# Substitutions in a nanobody against ClpS

The surface covered by this nanobody was a mostly helical face of the bacterial Clp protease adapter protein ClpS, where nonpolar side chains lay among acidic residues and histidines. All structures and outcomes here were computed, so they are predictions of binding rather than measurements.

Target sequence: MYKVLMLNDDYTPMDFVVHILLKYFQKSEDEAVQIMLNVHQTGVGICGVYSFEIAETKVMQVIDDAKRNEHPLQCTLEKE

Starting nanobody: QVQLVESGGGLVQAEGSLRLSCLVSGDTRNALIMGWYRQAPGKQREFVARILNYEPPKYADSVRGRFTISKDNSKKTLYLQMGSLQPEDTAVYYCRLRMVITYWGQGTQVTVSS

Residues are numbered sequentially along each chain, without an antibody numbering scheme. At the start, the binder's CDR1 loop set Leu32 against the target's Met14, Asp15, Val18, Val33 and Met36. CDR2 gathered around the target's Asp15 and His19, while CDR3 reached its Glu29, Asp30 and Leu37. Each variant was made from the best design so far, called the template, and compared with it.

## p.Ala31Lys/p.Tyr54Asn/p.Arg96Asn

With p.Ala31Lys/p.Tyr54Asn/p.Arg96Asn, the binder was expected to bind far less tightly, and it could not be placed reliably on the target. In the template, Tyr54 of CDR2 lay against the target's Asp15, Phe16, His19 and Asn69 and hydrogen-bonded to His71. The binder's Arg96 formed a salt bridge with Glu29, while its Ala31 only grazed Asp15. Removing both an aromatic ring and a charge pair probably cost a great deal, although the effects could not be separated.

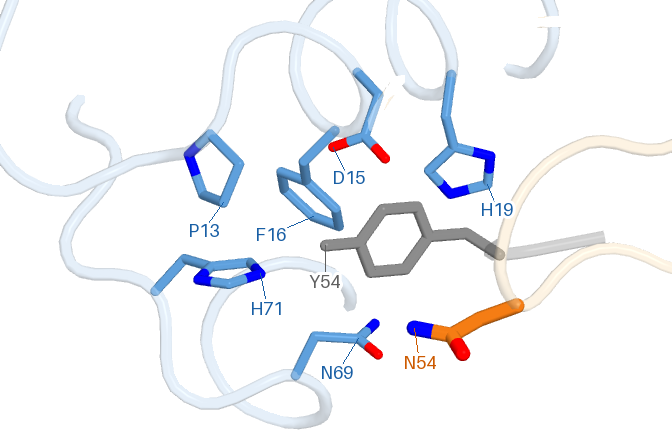
The p.Tyr54Asn site, with the variant laid onto the template's pose, shows the old side chain in gray, the new one in orange, and target residues including Phe16, His19 and His71 in blue. In every panel, a dashed line is a polar contact in that particular model; some don't hold up in repeat predictions, and the text doesn't count them.

## p.Leu52Trp

Predicted binding went down with p.Leu52Trp. In CDR2, tryptophan rested on the target's Leu22, which leucine had scarcely reached. The binder's Tyr54 and Glu55 lost their hydrogen bonds to His71 and His19, gaining instead a hydrogen bond to Asp15 and a salt bridge to Lys23, respectively. The bulky ring may have made its contact at the price of unsettling its neighbours.

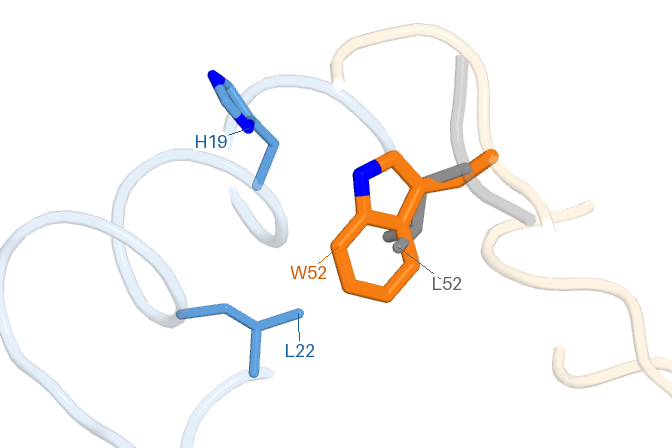
The p.Leu52Trp substitution is shown with target residues His19 and Leu22.

## p.Leu32Val

Given p.Leu32Val, the target was predicted to find the binder a looser partner. Valine kept contact with the target's Asp15 and Val18 but no longer reached Met14, Val33 or Met36. The binder's Asn30 picked up Met14, which apparently did not compensate. Valine is shorter than leucine and probably filled this largely nonpolar patch less well.

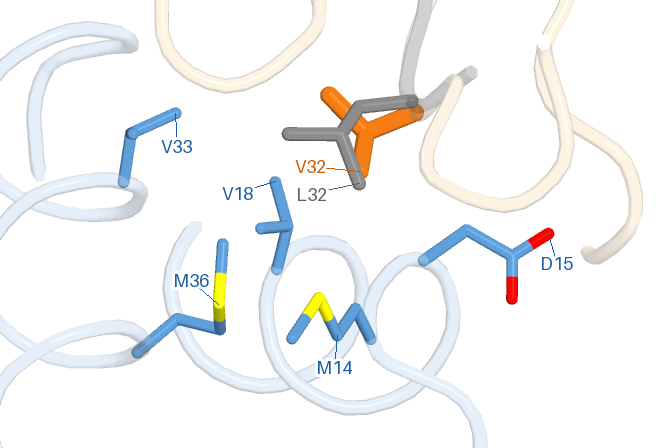
The p.Leu32Val substitution is shown with target residues Met14, Asp15, Val18, Val33 and Met36.

## p.Thr102Val

For p.Thr102Val, computed binding to the target was higher, and this variant became the template. Neither side chain at this CDR3 position made lasting contact with ClpS, although the binder's Arg98 now also lay against Glu29. Replacing a hydroxyl with a methyl group may have adjusted the loop, but the contacts offered no direct explanation.

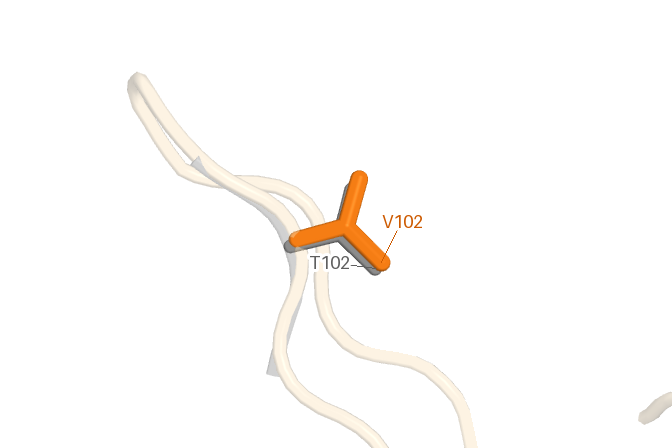
The p.Thr102Val substitution is shown with no target residue close enough to draw.

## p.Leu32Asp

The substitution p.Leu32Asp was expected to weaken binding greatly, and no dependable binding arrangement emerged. In the current template, Leu32 touched the target's Met14, Asp15 and Val18. A carboxylate there would be costly to bury against nonpolar side chains and could also be repelled by Asp15.

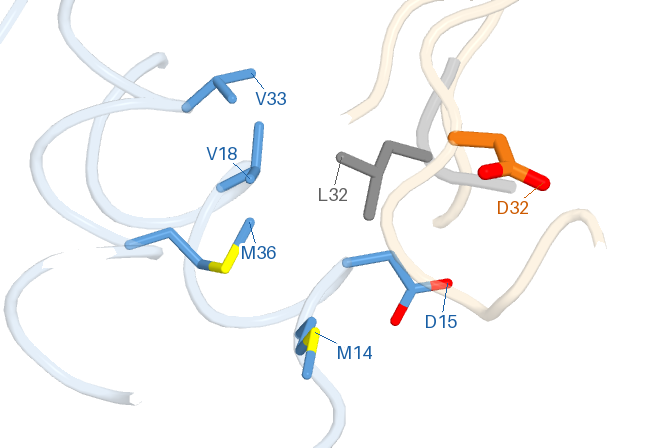
The p.Leu32Asp substitution is shown with target residues including Met14, Asp15 and Val18.

## p.Glu55Gln

With p.Glu55Gln, the binder was expected to bind more tightly, and the substitution was carried forward. In the template, this CDR2 glutamate touched the target's His19 and formed a salt bridge with Lys23. Glutamine gave up Lys23 but lay against His19, hydrogen-bonding to both its side chain and its backbone. An amide can donate as well as accept hydrogen bonds, which plausibly suited this spot better than an exposed charge pair.

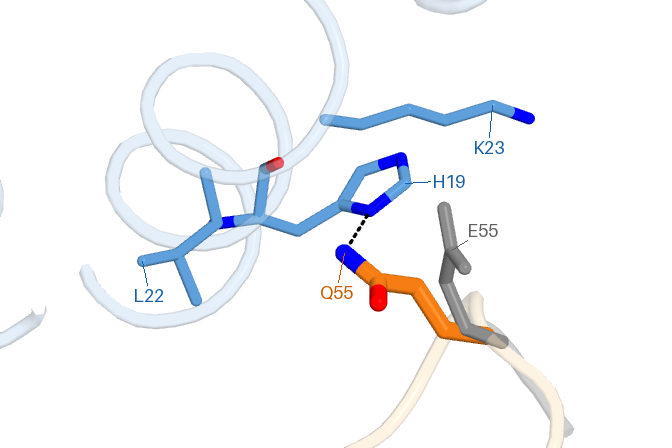
The p.Glu55Gln substitution is shown with target residues His19, Leu22 and Lys23.

## p.Leu52Asn/p.Tyr54Ser/p.Gln55Leu

Predicted binding fell steeply with p.Leu52Asn/p.Tyr54Ser/p.Gln55Leu. The binder's Leu52 had rested on the target's His19, whereas asparagine merely brushed Asp15. Ser54 stayed against Phe16 and His19 and hydrogen-bonded to Asp15 and the Phe16 backbone, but lost Asn69 and His71. Leu55 touched His19 without glutamine's hydrogen bonds.

The binder's Leu32 regained Val33 and Met36, yet the new contacts seemingly could not offset the combined losses in CDR2.

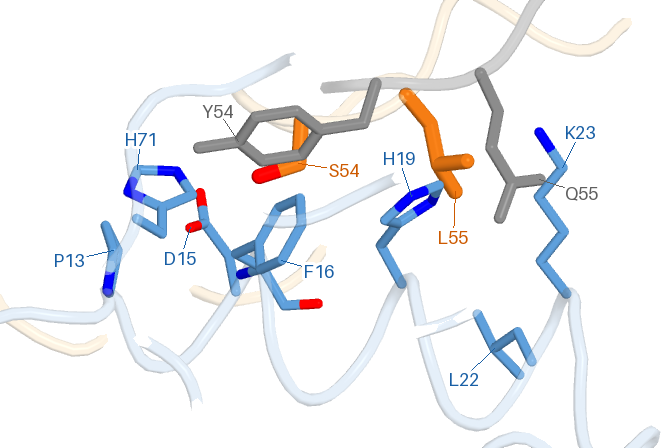
The p.Tyr54Ser/p.Gln55Leu substitutions are shown with target residues including Asp15, Phe16, His19 and His71.

## p.Asn30Gly

Given p.Asn30Gly, the target was predicted to find the binder an essentially unchanged partner, so the template stayed. This CDR1 asparagine had only skimmed the target's Met14, and glycine made no consistent contact. The side chain probably contributed little.

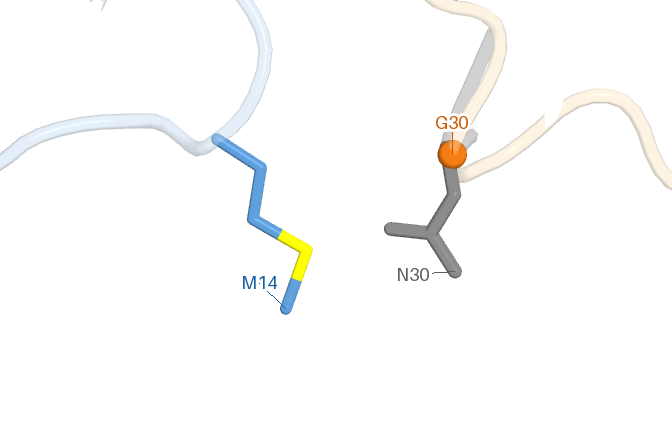
The p.Asn30Gly substitution is shown with target residue Met14.

## p.Leu32Pro

For p.Leu32Pro, computed binding was far lower. Proline retained the target's Asp15 and Val18 but lost Met14. Elsewhere, the binder's Ile33 gained Val18 and its Arg50 formed a salt bridge with Glu29, while Arg98 lost its hold on that glutamate. Proline has little reach and restricts the backbone, so it may have both underfilled the patch and shifted the binder.

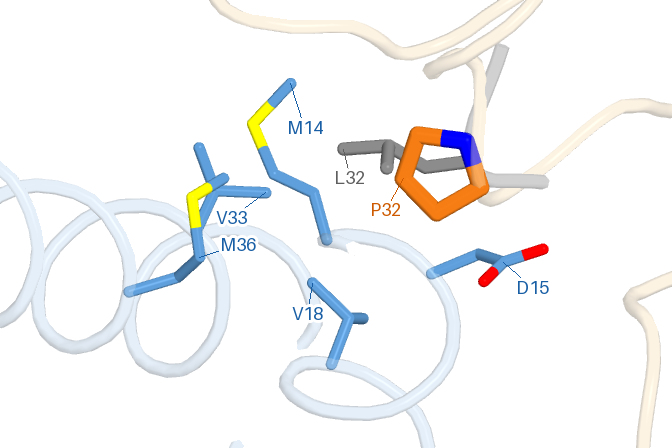
The p.Leu32Pro substitution is shown with target residues including Met14, Asp15 and Val18.

## p.Ile33Met/p.Leu52Met/p.Ile101Glu

The combination p.Ile33Met/p.Leu52Met/p.Ile101Glu was expected to improve binding, and it became the template. The binder's Met33 lay against the target's Glu29, as isoleucine had. Met52 kept His19 and also reached Leu22, while position 101 in CDR3 had no persistent contact before or after. The binder's Leu32 gained Met36, and Gln55 lost its bond to the His19 backbone.

Flexible methionine may have reached Leu22 without the disturbance seen with tryptophan, but no variant isolated any of these three substitutions.

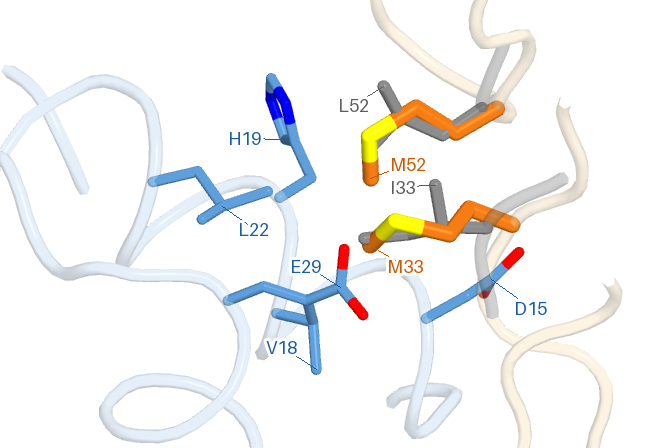
The p.Ile33Met/p.Leu52Met substitutions are shown with target residues including His19, Leu22 and Glu29.

## p.Tyr54Leu/p.Gln55Arg/p.Arg96Glu

With p.Tyr54Leu/p.Gln55Arg/p.Arg96Glu, the binder was expected to bind much less tightly, and its position on the target became uncertain. Leucine could not supply the binder's Tyr54 hydrogen bond to His71, and a long, charged arginine replaced the amide that had bonded to His19. Glu96 turned the salt bridge with the target's Glu29 into a likely repulsion. Any of these could have contributed.

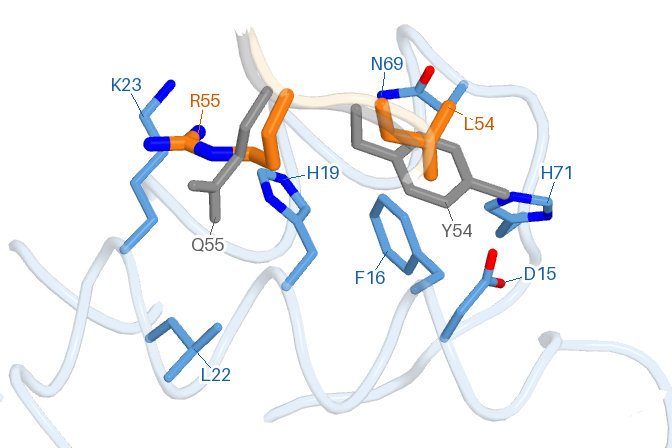
The p.Tyr54Leu/p.Gln55Arg substitutions, laid onto the template's pose, are shown with target residues including Phe16, His19, Lys23 and His71.

## p.Arg98Gly

Predicted binding dropped sharply with p.Arg98Gly, which left no trustworthy model of the complex. This CDR3 arginine had formed salt bridges with the target's Glu29 and Asp30 while lying against Glu29 and Val33. Glycine offered neither charge nor bulk and may also have loosened the loop.

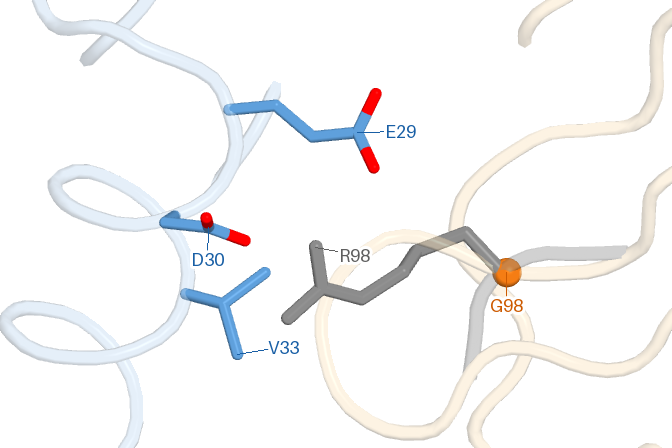
The p.Arg98Gly substitution, laid onto the template's pose, is shown with target residues Glu29, Asp30 and Val33.

## p.Leu32Arg

Given p.Leu32Arg, the target was predicted to find the binder a much looser partner. Arginine touched only the target's Asp15, without forming a salt bridge, and lost leucine's contacts with Met14, Val18 and Met36. Taken with the aspartate result, this suggested that the patch suited neither charge, despite its acidic neighbour.

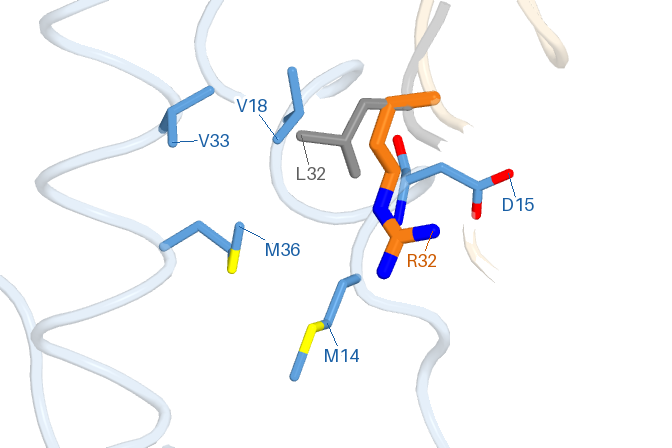
The p.Leu32Arg substitution is shown with target residues including Met14, Asp15, Val18 and Met36.

## p.Leu32Ile/p.Gln55Glu/p.Arg96Gly

For p.Leu32Ile/p.Gln55Glu/p.Arg96Gly, computed binding was much lower. The binder's Ile32 kept the target's Val18 and Met36 and added Val33, but lost Met14 and Asp15. Glu55 still hydrogen-bonded to His19 and also touched Leu22. Gly96 lost the salt bridge to Glu29, as did Arg98, although the binder's Arg50 formed one instead.

The disrupted charge pairing was a plausible cause, but the differently branched isoleucine and the return to glutamate could have shared the cost.

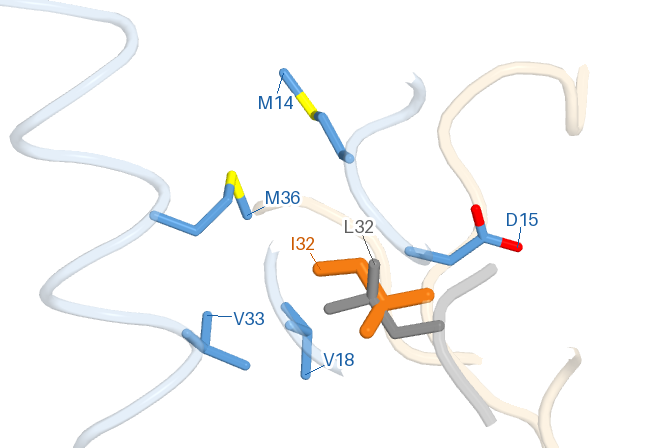
The p.Leu32Ile substitution is shown with target residues Met14, Asp15, Val18, Val33 and Met36.

## p.Ala31Thr

The substitution p.Ala31Thr was expected to leave binding about as it was, and it was not kept. Alanine and threonine alike made only glancing contact with the target's Asp15. This CDR1 position seemed to lie at the rim of the interface, where a modest change in size mattered little.

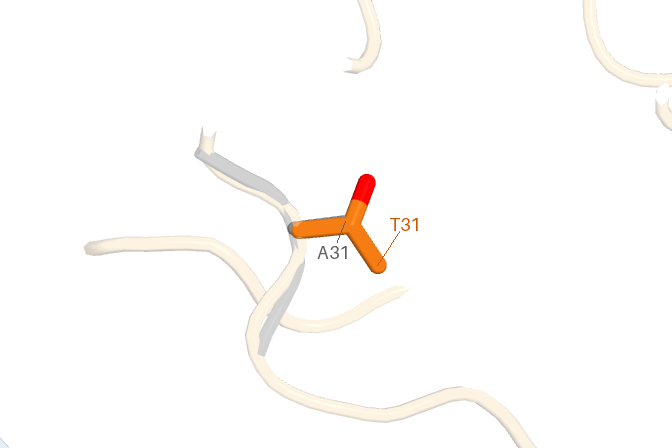
The p.Ala31Thr substitution is shown with no target residue close enough to draw.

## p.Arg98Trp

With p.Arg98Trp, the binder was expected to bind less tightly. Tryptophan still lay against the target's Glu29 and Val33 and hydrogen-bonded to Asp30, but it could not form salt bridges. The binder's Arg96 also lost its bridge to Glu29, and contacts shifted at Leu32, Met33, Arg50 and Gln55. The setback was smaller than with glycine, suggesting that bulk and a hydrogen bond replaced part of what arginine provided.

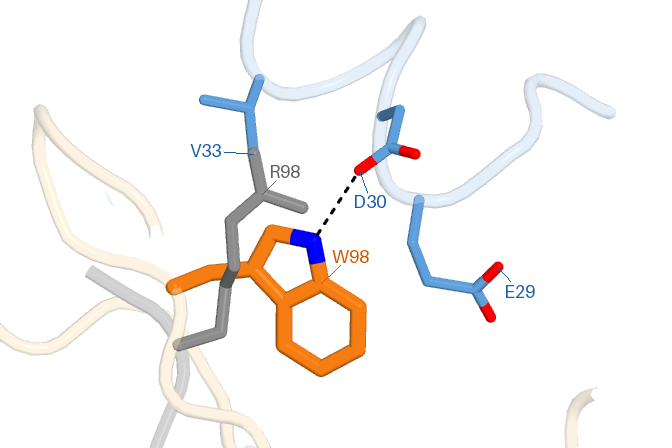
The p.Arg98Trp substitution is shown with target residues Glu29, Asp30 and Val33.

## What the predictions favored against ClpS

The best design carried p.Ile33Met/p.Leu52Met/p.Glu55Gln/p.Ile101Glu/p.Thr102Val. It was predicted to bind far better than the starting nanobody, with a confidently modelled interface.

Final nanobody: QVQLVESGGGLVQAEGSLRLSCLVSGDTRNALMMGWYRQAPGKQREFVARIMNYQPPKYADSVRGRFTISKDNSKKTLYLQMGSLQPEDTAVYYCRLRMVEVYWGQGTQVTVSS

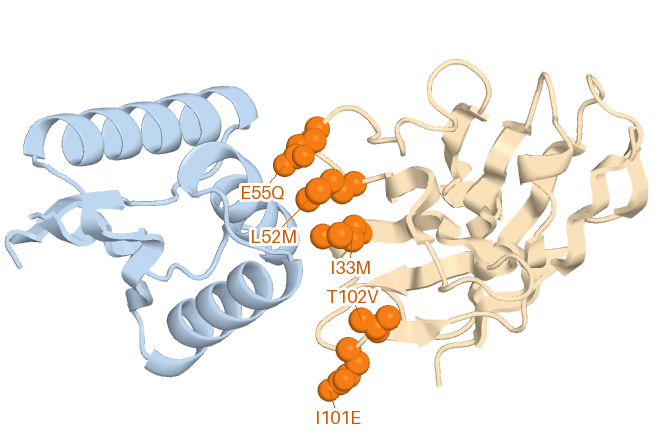
The whole final complex shows the target in pale blue, the binder in pale orange, and the side chains that differ from the start as orange spheres.

The predictions favored leucine at binder position 32, against the target's Met14, Val18 and Met36, and arginine at 98, facing Glu29 and Asp30. They also supported keeping Arg96 beside Glu29 and Tyr54 spanning Phe16 to His71, although those residues were only replaced in combinations. The binder's Asn53, bonded to Asp15, and Val100, against Leu37, went untested.

Around the target's His19 and Leu22, the models preferred neutral glutamine to glutamate at binder position 55 and accommodated methionine at 52. Valine was favored at 102 without a clear structural reason, while positions 30 and 31 tolerated the small changes tried. The choices to avoid, on these predictions, were a shorter, rigid or charged residue at 32, a bulky ring at 52, and loss of the positive charges that CDR3 presented to the target's acidic patch.